# Reading a nanobody interface, side chain by side chain

The target is the SWIB/MDM2 domain of zinc finger CCCH domain-containing protein 19 from *Arabidopsis thaliana*.

Target sequence: SDETMEWASKELLDLVVHMRRGDRSFLPMLEVQTLLLAYIKRYNLRDPRRKSQVICDSRLQNLFGKSHVGHFEMLNLLDSHFLK

Starting nanobody, numbered sequentially rather than by an antibody scheme: QVQLQESGGGLVQAGGSLRLSCTTSGFTSNNYLVSWFRQAPGEEREFVGAILASDGDTDYADSVKGRFTISRDNAKNTFYLQMNSLKTEDTAVYYCAARSVIPVDNLLIAGRRYWGQGTQVTVSS

Predicted structure:
Amino acid sequence: SDETMEWASKELLDLVVHMRRGDRSFLPMLEVQTLLLAYIKRYNLRDPRRKSQVICDSRLQNLFGKSHVGHFEMLNLLDSHFLK
Amino acid sequence: QVQLQESGGGLVQAGGSLRLSCTTSGFTSNNYLVSWFRQAPGEEREFVGAILASDGDTDYADSVKGRFTISRDNAKNTFYLQMNSLKTEDTAVYYCAARSVIPVDNLLIAGRRYWGQGTQVTVSS
Repeated sequence: SDETMEWASKELLDLVVHMRRGDRSFLPMLEVQTLLLAYIKRYNLRDPRRKSQVICDSRLQNLFGKSHVGHFEMLNLLDSHFLK
Repeated sequence: QVQLQESGGGLVQAGGSLRLSCTTSGFTSNNYLVSWFRQAPGEEREFVGAILASDGDTDYADSVKGRFTISRDNAKNTFYLQMNSLKTEDTAVYYCAARSVIPVDNLLIAGRRYWGQGTQVTVSS
């Protein structure tokens, strides 16, 4: 197998492993997006004044490089973390 | 098949304005997001801003807020990037991109992105 090849960046795998209890297996883009939305909901990261804005915790700051991100830009930043 | 065509690039003096256009075709509904990106030589492609085709909602990168405006012409599937108060650091190839989207709890999930070929904007001092 290609266990040394990663399908995603270190930062994205950290999110995936966290949400999937250690499972780092490949996920399609839409499933990763769904995990991200579940993460945002679980940790209550939406800006209460503008729910299309995300206030990043430390994990999302590592992933996106920003402390605040709008949902349109978030999709773009996420794309760069898929390596395959 | 989805297609995107940019137009409107050119040479402009600092402080000036320029409007770019992006014509989309091949989407089967209004549920898609149109984004503008730019890339200067030797730099990574940078998000500029985006507009949701269905309702016109926009968002912008901090570097262009207050100077750039994205709008749409629903009748013709055409999207505009109005660039005002241009600076030499705005010099780049500008790309439009688009992807189908589904709203989920005030956020989005999205399909694959399609890209235009790009249009050069050069801002001279």

All structures and binding effects here come from computation, not from measurement.

## CDR2 and CDR3 around target F72, M29 and L37

Is the A50V+D57W design predicted to bind worse than the starting nanobody, our template?

Prediction: Yes, far worse. In the template, these two CDR2 residues both rest against the ring of target F72. With both enlarged, the nanobody cannot be placed reliably, so there are no new contacts to inspect. Crowding is a plausible cause, but this design cannot tell us which substitution is responsible. Neither is kept.

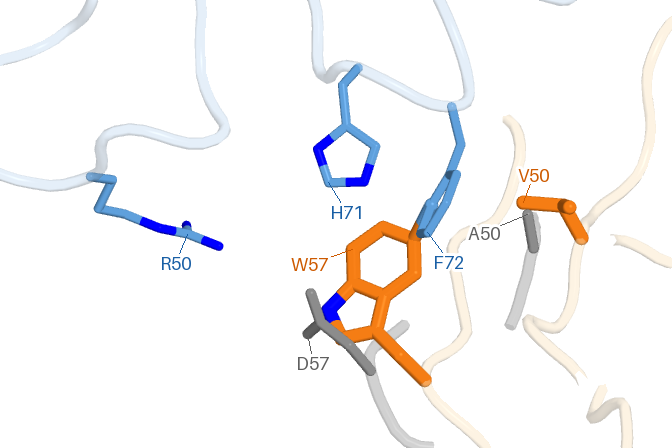
A50V+D57W beside target R50, H71 and F72, with old side chains in gray, new ones in orange and target residues in blue. These views use one predicted model apiece and draw its polar contacts as dashes; the description keeps to bonds found in a majority of the models.

May I ask whether D57M alone is bad news for predicted binding?

Prediction: No, neither good nor bad. Methionine lies against target F72 as aspartate did. Binder L52 also reaches that ring, while binder D59 loses its hydrogen bond to target Q53 and sits near the similarly charged target E73. Position 57 apparently does not need its charge, and the template stays as it is.

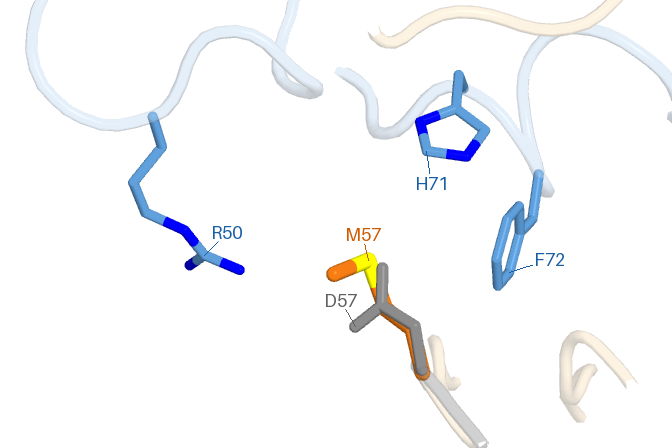
D57M with target R50, H71 and F72.

Does R112L, in CDR3, strengthen modelled binding?

Prediction: No, it stays about the same. Arginine only grazes target M29, and leucine does no more. A hydrophobic side chain generally pays off when it becomes buried, and this position seems too peripheral for that. The template keeps R112.

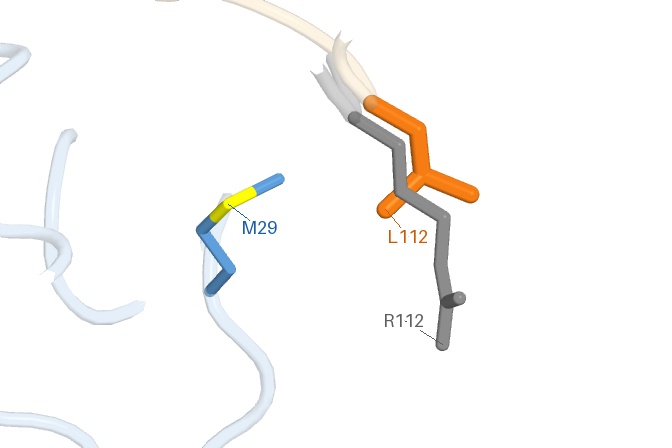
R112L near target M29.

Is the A50F design expected to bind worse than the template?

Prediction: Yes, far worse. Alanine's methyl group fits against target F72, whereas phenylalanine leaves the complex without a dependable arrangement. Two aromatic rings can stack well, but only given room. Together with the earlier design containing A50V, this suggests that space is tight here, and A50 stays.

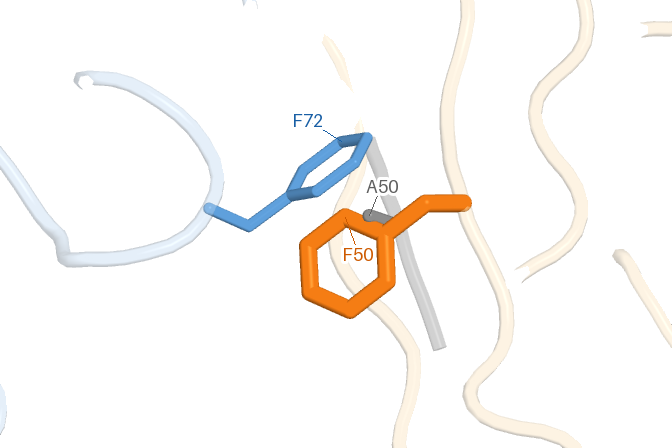
A50F next to target F72.

Would V104L, in CDR3, be bad news for computed binding?

Prediction: No, it makes little difference. Valine and leucine both touch L37 on a target helix. The extra carbon preserves a hydrophobic contact without finding another partner, which may be why nothing is gained. The template is unchanged.

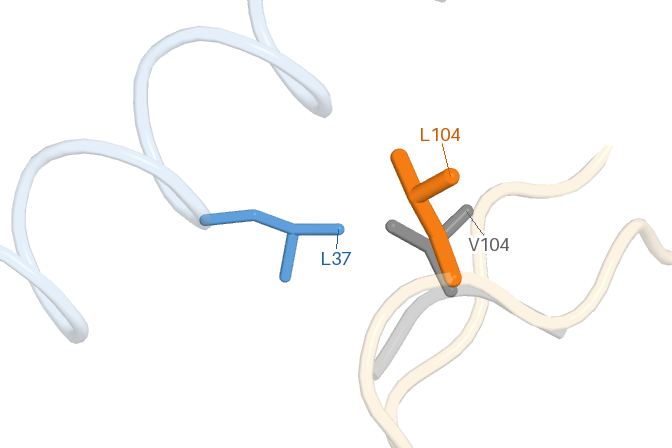
V104L beside target L37.

## The CDR3 loop and the target surface around L30 and Q33

Does I109N strengthen predicted binding?

Prediction: No, binding gets much weaker. Isoleucine nestles among target L30, Q33 and L37. Asparagine gives up that packing for a hydrogen bond to target T34, and binder N106 loses its contacts with target K51 and H71. A polar amide is probably a poor exchange for hydrocarbon on this largely greasy patch, and it is not kept.

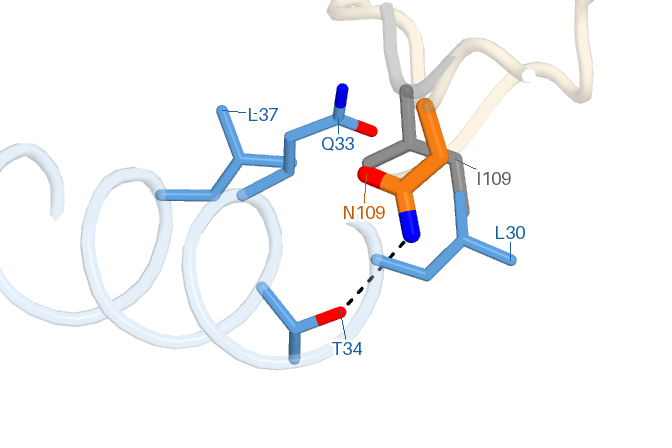
I109N among target L30, Q33, T34 and L37.

Is the N106S+I109L design worse at binding than the template in the model?

Prediction: No, it is slightly better. Serine retains asparagine's contact with target K51 and the backbone hydrogen bond to target H71, and adds a hydrogen bond to target R46. Leucine covers target L30, Q33 and L37 just as isoleucine did. The small gain could come from either substitution, and both enter the template.

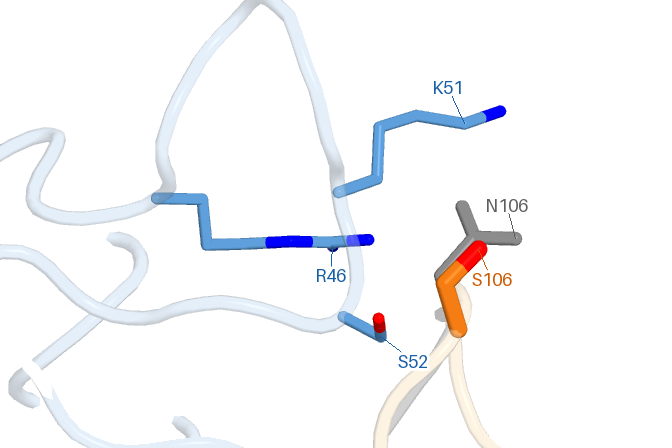
N106S with target R46, K51 and S52.

If I may ask, is G111P bad news for predicted binding?

Prediction: No, it is good news. Glycine only brushes target M29, while the proline ring settles against target M29 and L30. The nanobody also shifts on the target. Binder S35 gains a hydrogen bond to target N76, binder L52 meets target F72, and binder D59 meets target G70. In exchange, binder A50, V104 and S106 stop packing against target F72, L37 and K51, respectively.

The benefit might come from proline's own contacts, a stiffer loop or the new seating. This design becomes the template.

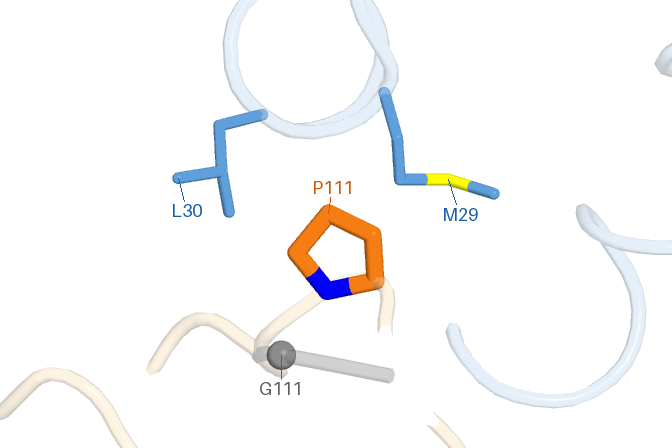
G111P by target M29 and L30, with the old binder laid onto the new pose.

Does P103G strengthen computed binding?

Prediction: Yes, it does. Neither residue keeps a lasting contact with the target, so the contacts do not explain the gain. Glycine allows backbone angles that proline forbids, which might let CDR3 settle more comfortably. P103G is carried forward.

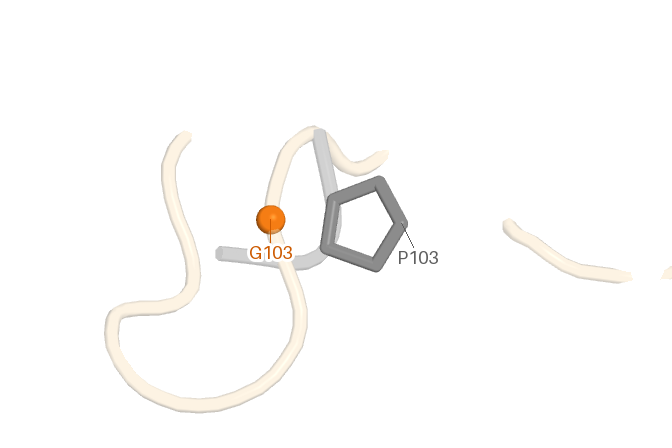
P103G, with no target residue close enough to draw.

Is the P111G+R113L design predicted to bind worse than this new template?

Prediction: Yes, far worse. Glycine gives up proline's packing against target M29 and L30. Meanwhile, binder R113 had hydrogen bonds to target N76, including its backbone, and a salt bridge with target D79. A leucine side chain can form neither kind of bond, and this one hardly reaches D79. This design alone cannot divide the blame between the two losses, and the template stands.

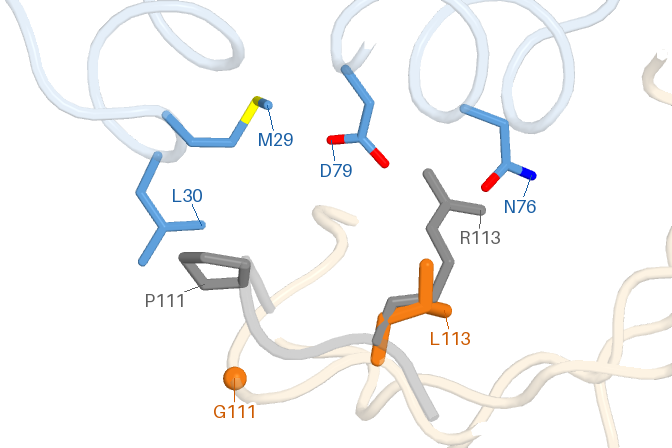
P111G+R113L with target M29, L30, N76 and D79.

## The CDR loops across the target's helices

Might L52V, in CDR2, be bad news for modelled binding?

Prediction: No, neither good nor bad. The shorter valine still reaches target F72, so either aliphatic side chain seems to serve. Elsewhere, contacts are traded: binder D62 gains a salt bridge with target K66, for example, while the binder's framework residues F37 and F47 let go of target N76. L52 stays.

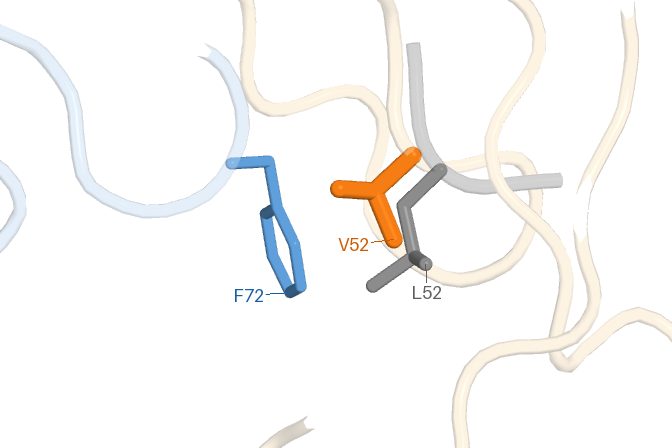
L52V against target F72.

Does L33V+L109H strengthen predicted binding?

Prediction: No, binding gets far weaker. In the template, L33 of CDR1 leans on target F72. Binder L109 now lies against target L75 and makes a backbone hydrogen bond to target Q33. Shortening the first leucine and replacing the second with a polar ring yields no trustworthy pose. Lost hydrophobic packing is a reasonable guess, at either site or both, and the pair is dropped.

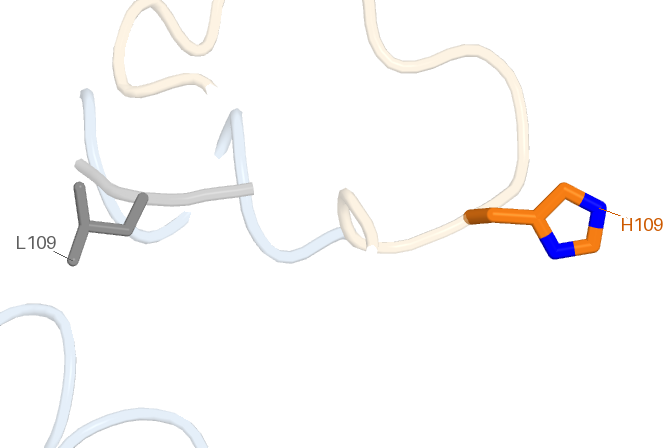
L109H, with the old binder laid onto the new pose and no target residue near enough to draw.

Is V104L, made on the current template, expected to bind worse?

Prediction: No, the two are comparable. Position 104 touched target L37 in the starting pose, but now neither valine nor leucine holds a steady contact. The substitution is therefore about neutral in both settings, and V104 remains.

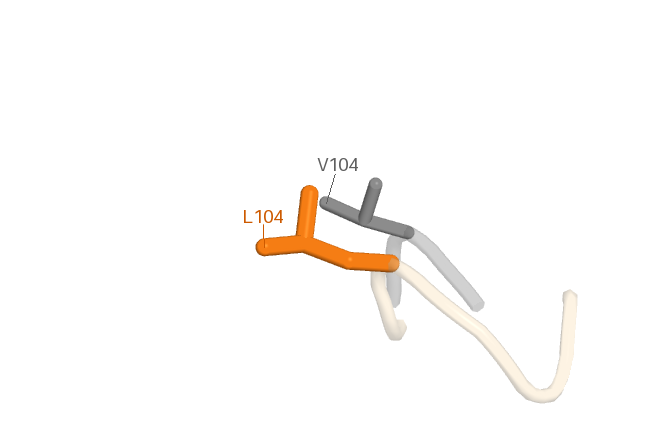
V104L, with no target residue within drawing distance.

May I ask whether P111G on its own is bad news for predicted binding?

Prediction: No, it comes out about even. The packing against target M29 and L30 disappears and binder L108 leaves target L30, while binder L109 picks up target N76. Proline helped when introduced, yet looks dispensable now that the binder carries G103. This also points to R113L as the main cause of the large predicted loss with P111G+R113L. The template keeps P111.

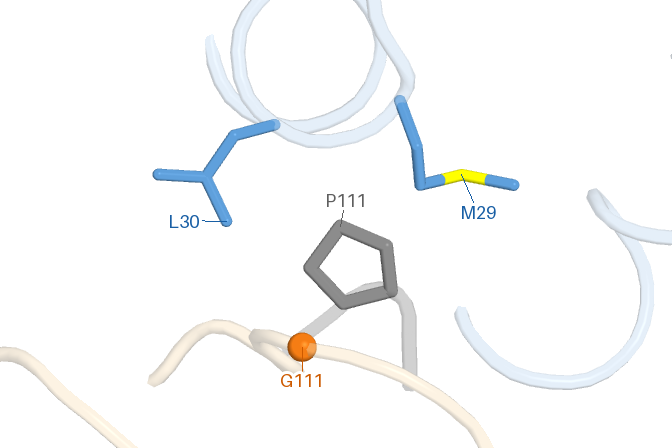
P111G near target M29 and L30.

Does L108W+R113H strengthen binding in the model?

Prediction: No, it weakens it greatly. Tryptophan keeps leucine's contacts with target L30 and Q33, reaches target L37 and hydrogen-bonds to target T34. However, binder I102 and P111 lose touch with target L30 and M29, respectively. Histidine, shorter than arginine and mostly uncharged, drops the bonds to target N76 and offers target D79 a hydrogen bond in place of a salt bridge.

Losing arginine would fit the earlier R113L result, though the bulky tryptophan may contribute too. Neither substitution is kept.

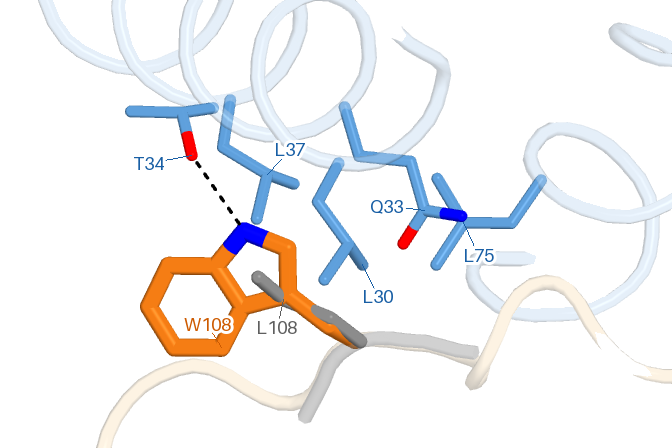
L108W among target L30, Q33, T34, L37 and L75.

Is the L109T design computed to bind worse than the template?

Prediction: Yes, far worse. Threonine preserves the backbone hydrogen bond to target Q33 and adds another bond to that residue, but loses leucine's packing against target L75. As with asparagine in the earlier pose, a new hydrogen bond does not appear to repay the lost hydrophobic contact. L109 stays.

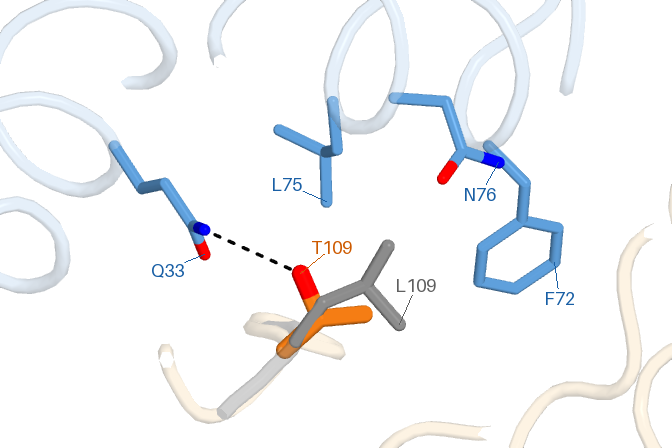
L109T with target Q33, F72, L75 and N76.

## The CDR2 edge near target R50

Would T58Y be bad news for predicted binding?

Prediction: No, nor is it good news. Threonine skims target R50, and tyrosine makes only glancing contact with target F72. The larger ring seems to find nowhere to bury itself, and the template is unchanged.

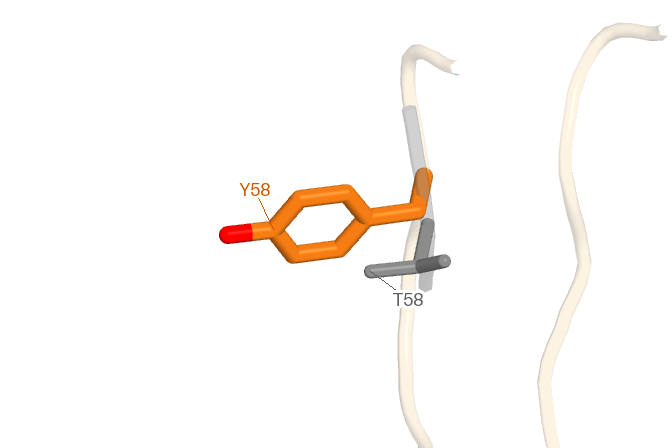
T58Y, with no target residue close enough to show.

## The whole interface

The best design carries P103G+N106S+I109L+G111P. It is predicted to bind far better than the starting nanobody, and its interface is modelled with confidence.

Final sequence: QVQLQESGGGLVQAGGSLRLSCTTSGFTSNNYLVSWFRQAPGEEREFVGAILASDGDTDYADSVKGRFTISRDNAKNTFYLQMNSLKTEDTAVYYCAARSVIGVDSLLLAPRRYWGQGTQVTVSS

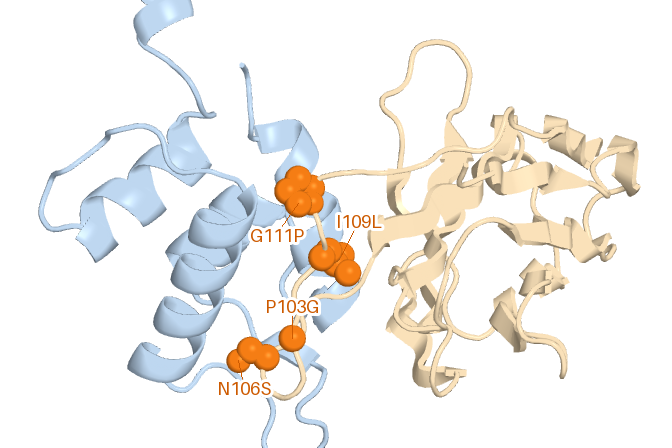
The final complex, with the target in pale blue, the binder in pale orange and side chains that differ from the start as orange spheres.

The predictions favor a binder that lays hydrophobic CDR3 side chains along the target's helices. Binder I102, L108 and P111 gather around target L30, and binder L109 covers target L75. Position 109 gives the clearest lesson: leucine or isoleucine suits it, while asparagine and threonine fare much worse despite their new hydrogen bonds.

They also favor a long, positively charged side chain at binder position 113. Like binder R99, R113 hydrogen-bonds to target N76 and pairs with target D79, and both designs that replace it fall far behind, although each carries a second substitution. Binder S35, F37 and F47 complete the surroundings of target N76.

Target F72 is enclosed by binder L33, L52, D59 and L107, with D59 also bonding to the target backbone from H71 to E73. Aliphatic side chains appear to suit this ring, and valine serves as well as leucine at binder position 52. Added bulk at binder position 50 is best avoided, at least in the starting pose.

Loop shape seems to count as well, since glycine is favored over proline at binder position 103 without any steady target contact. The single substitutions at binder positions 57, 58, 104 and 112 change little. Above all, the predictions favor preserving the hydrophobic packing at 109 and the arginine at 113, and leaving target F72 enough room.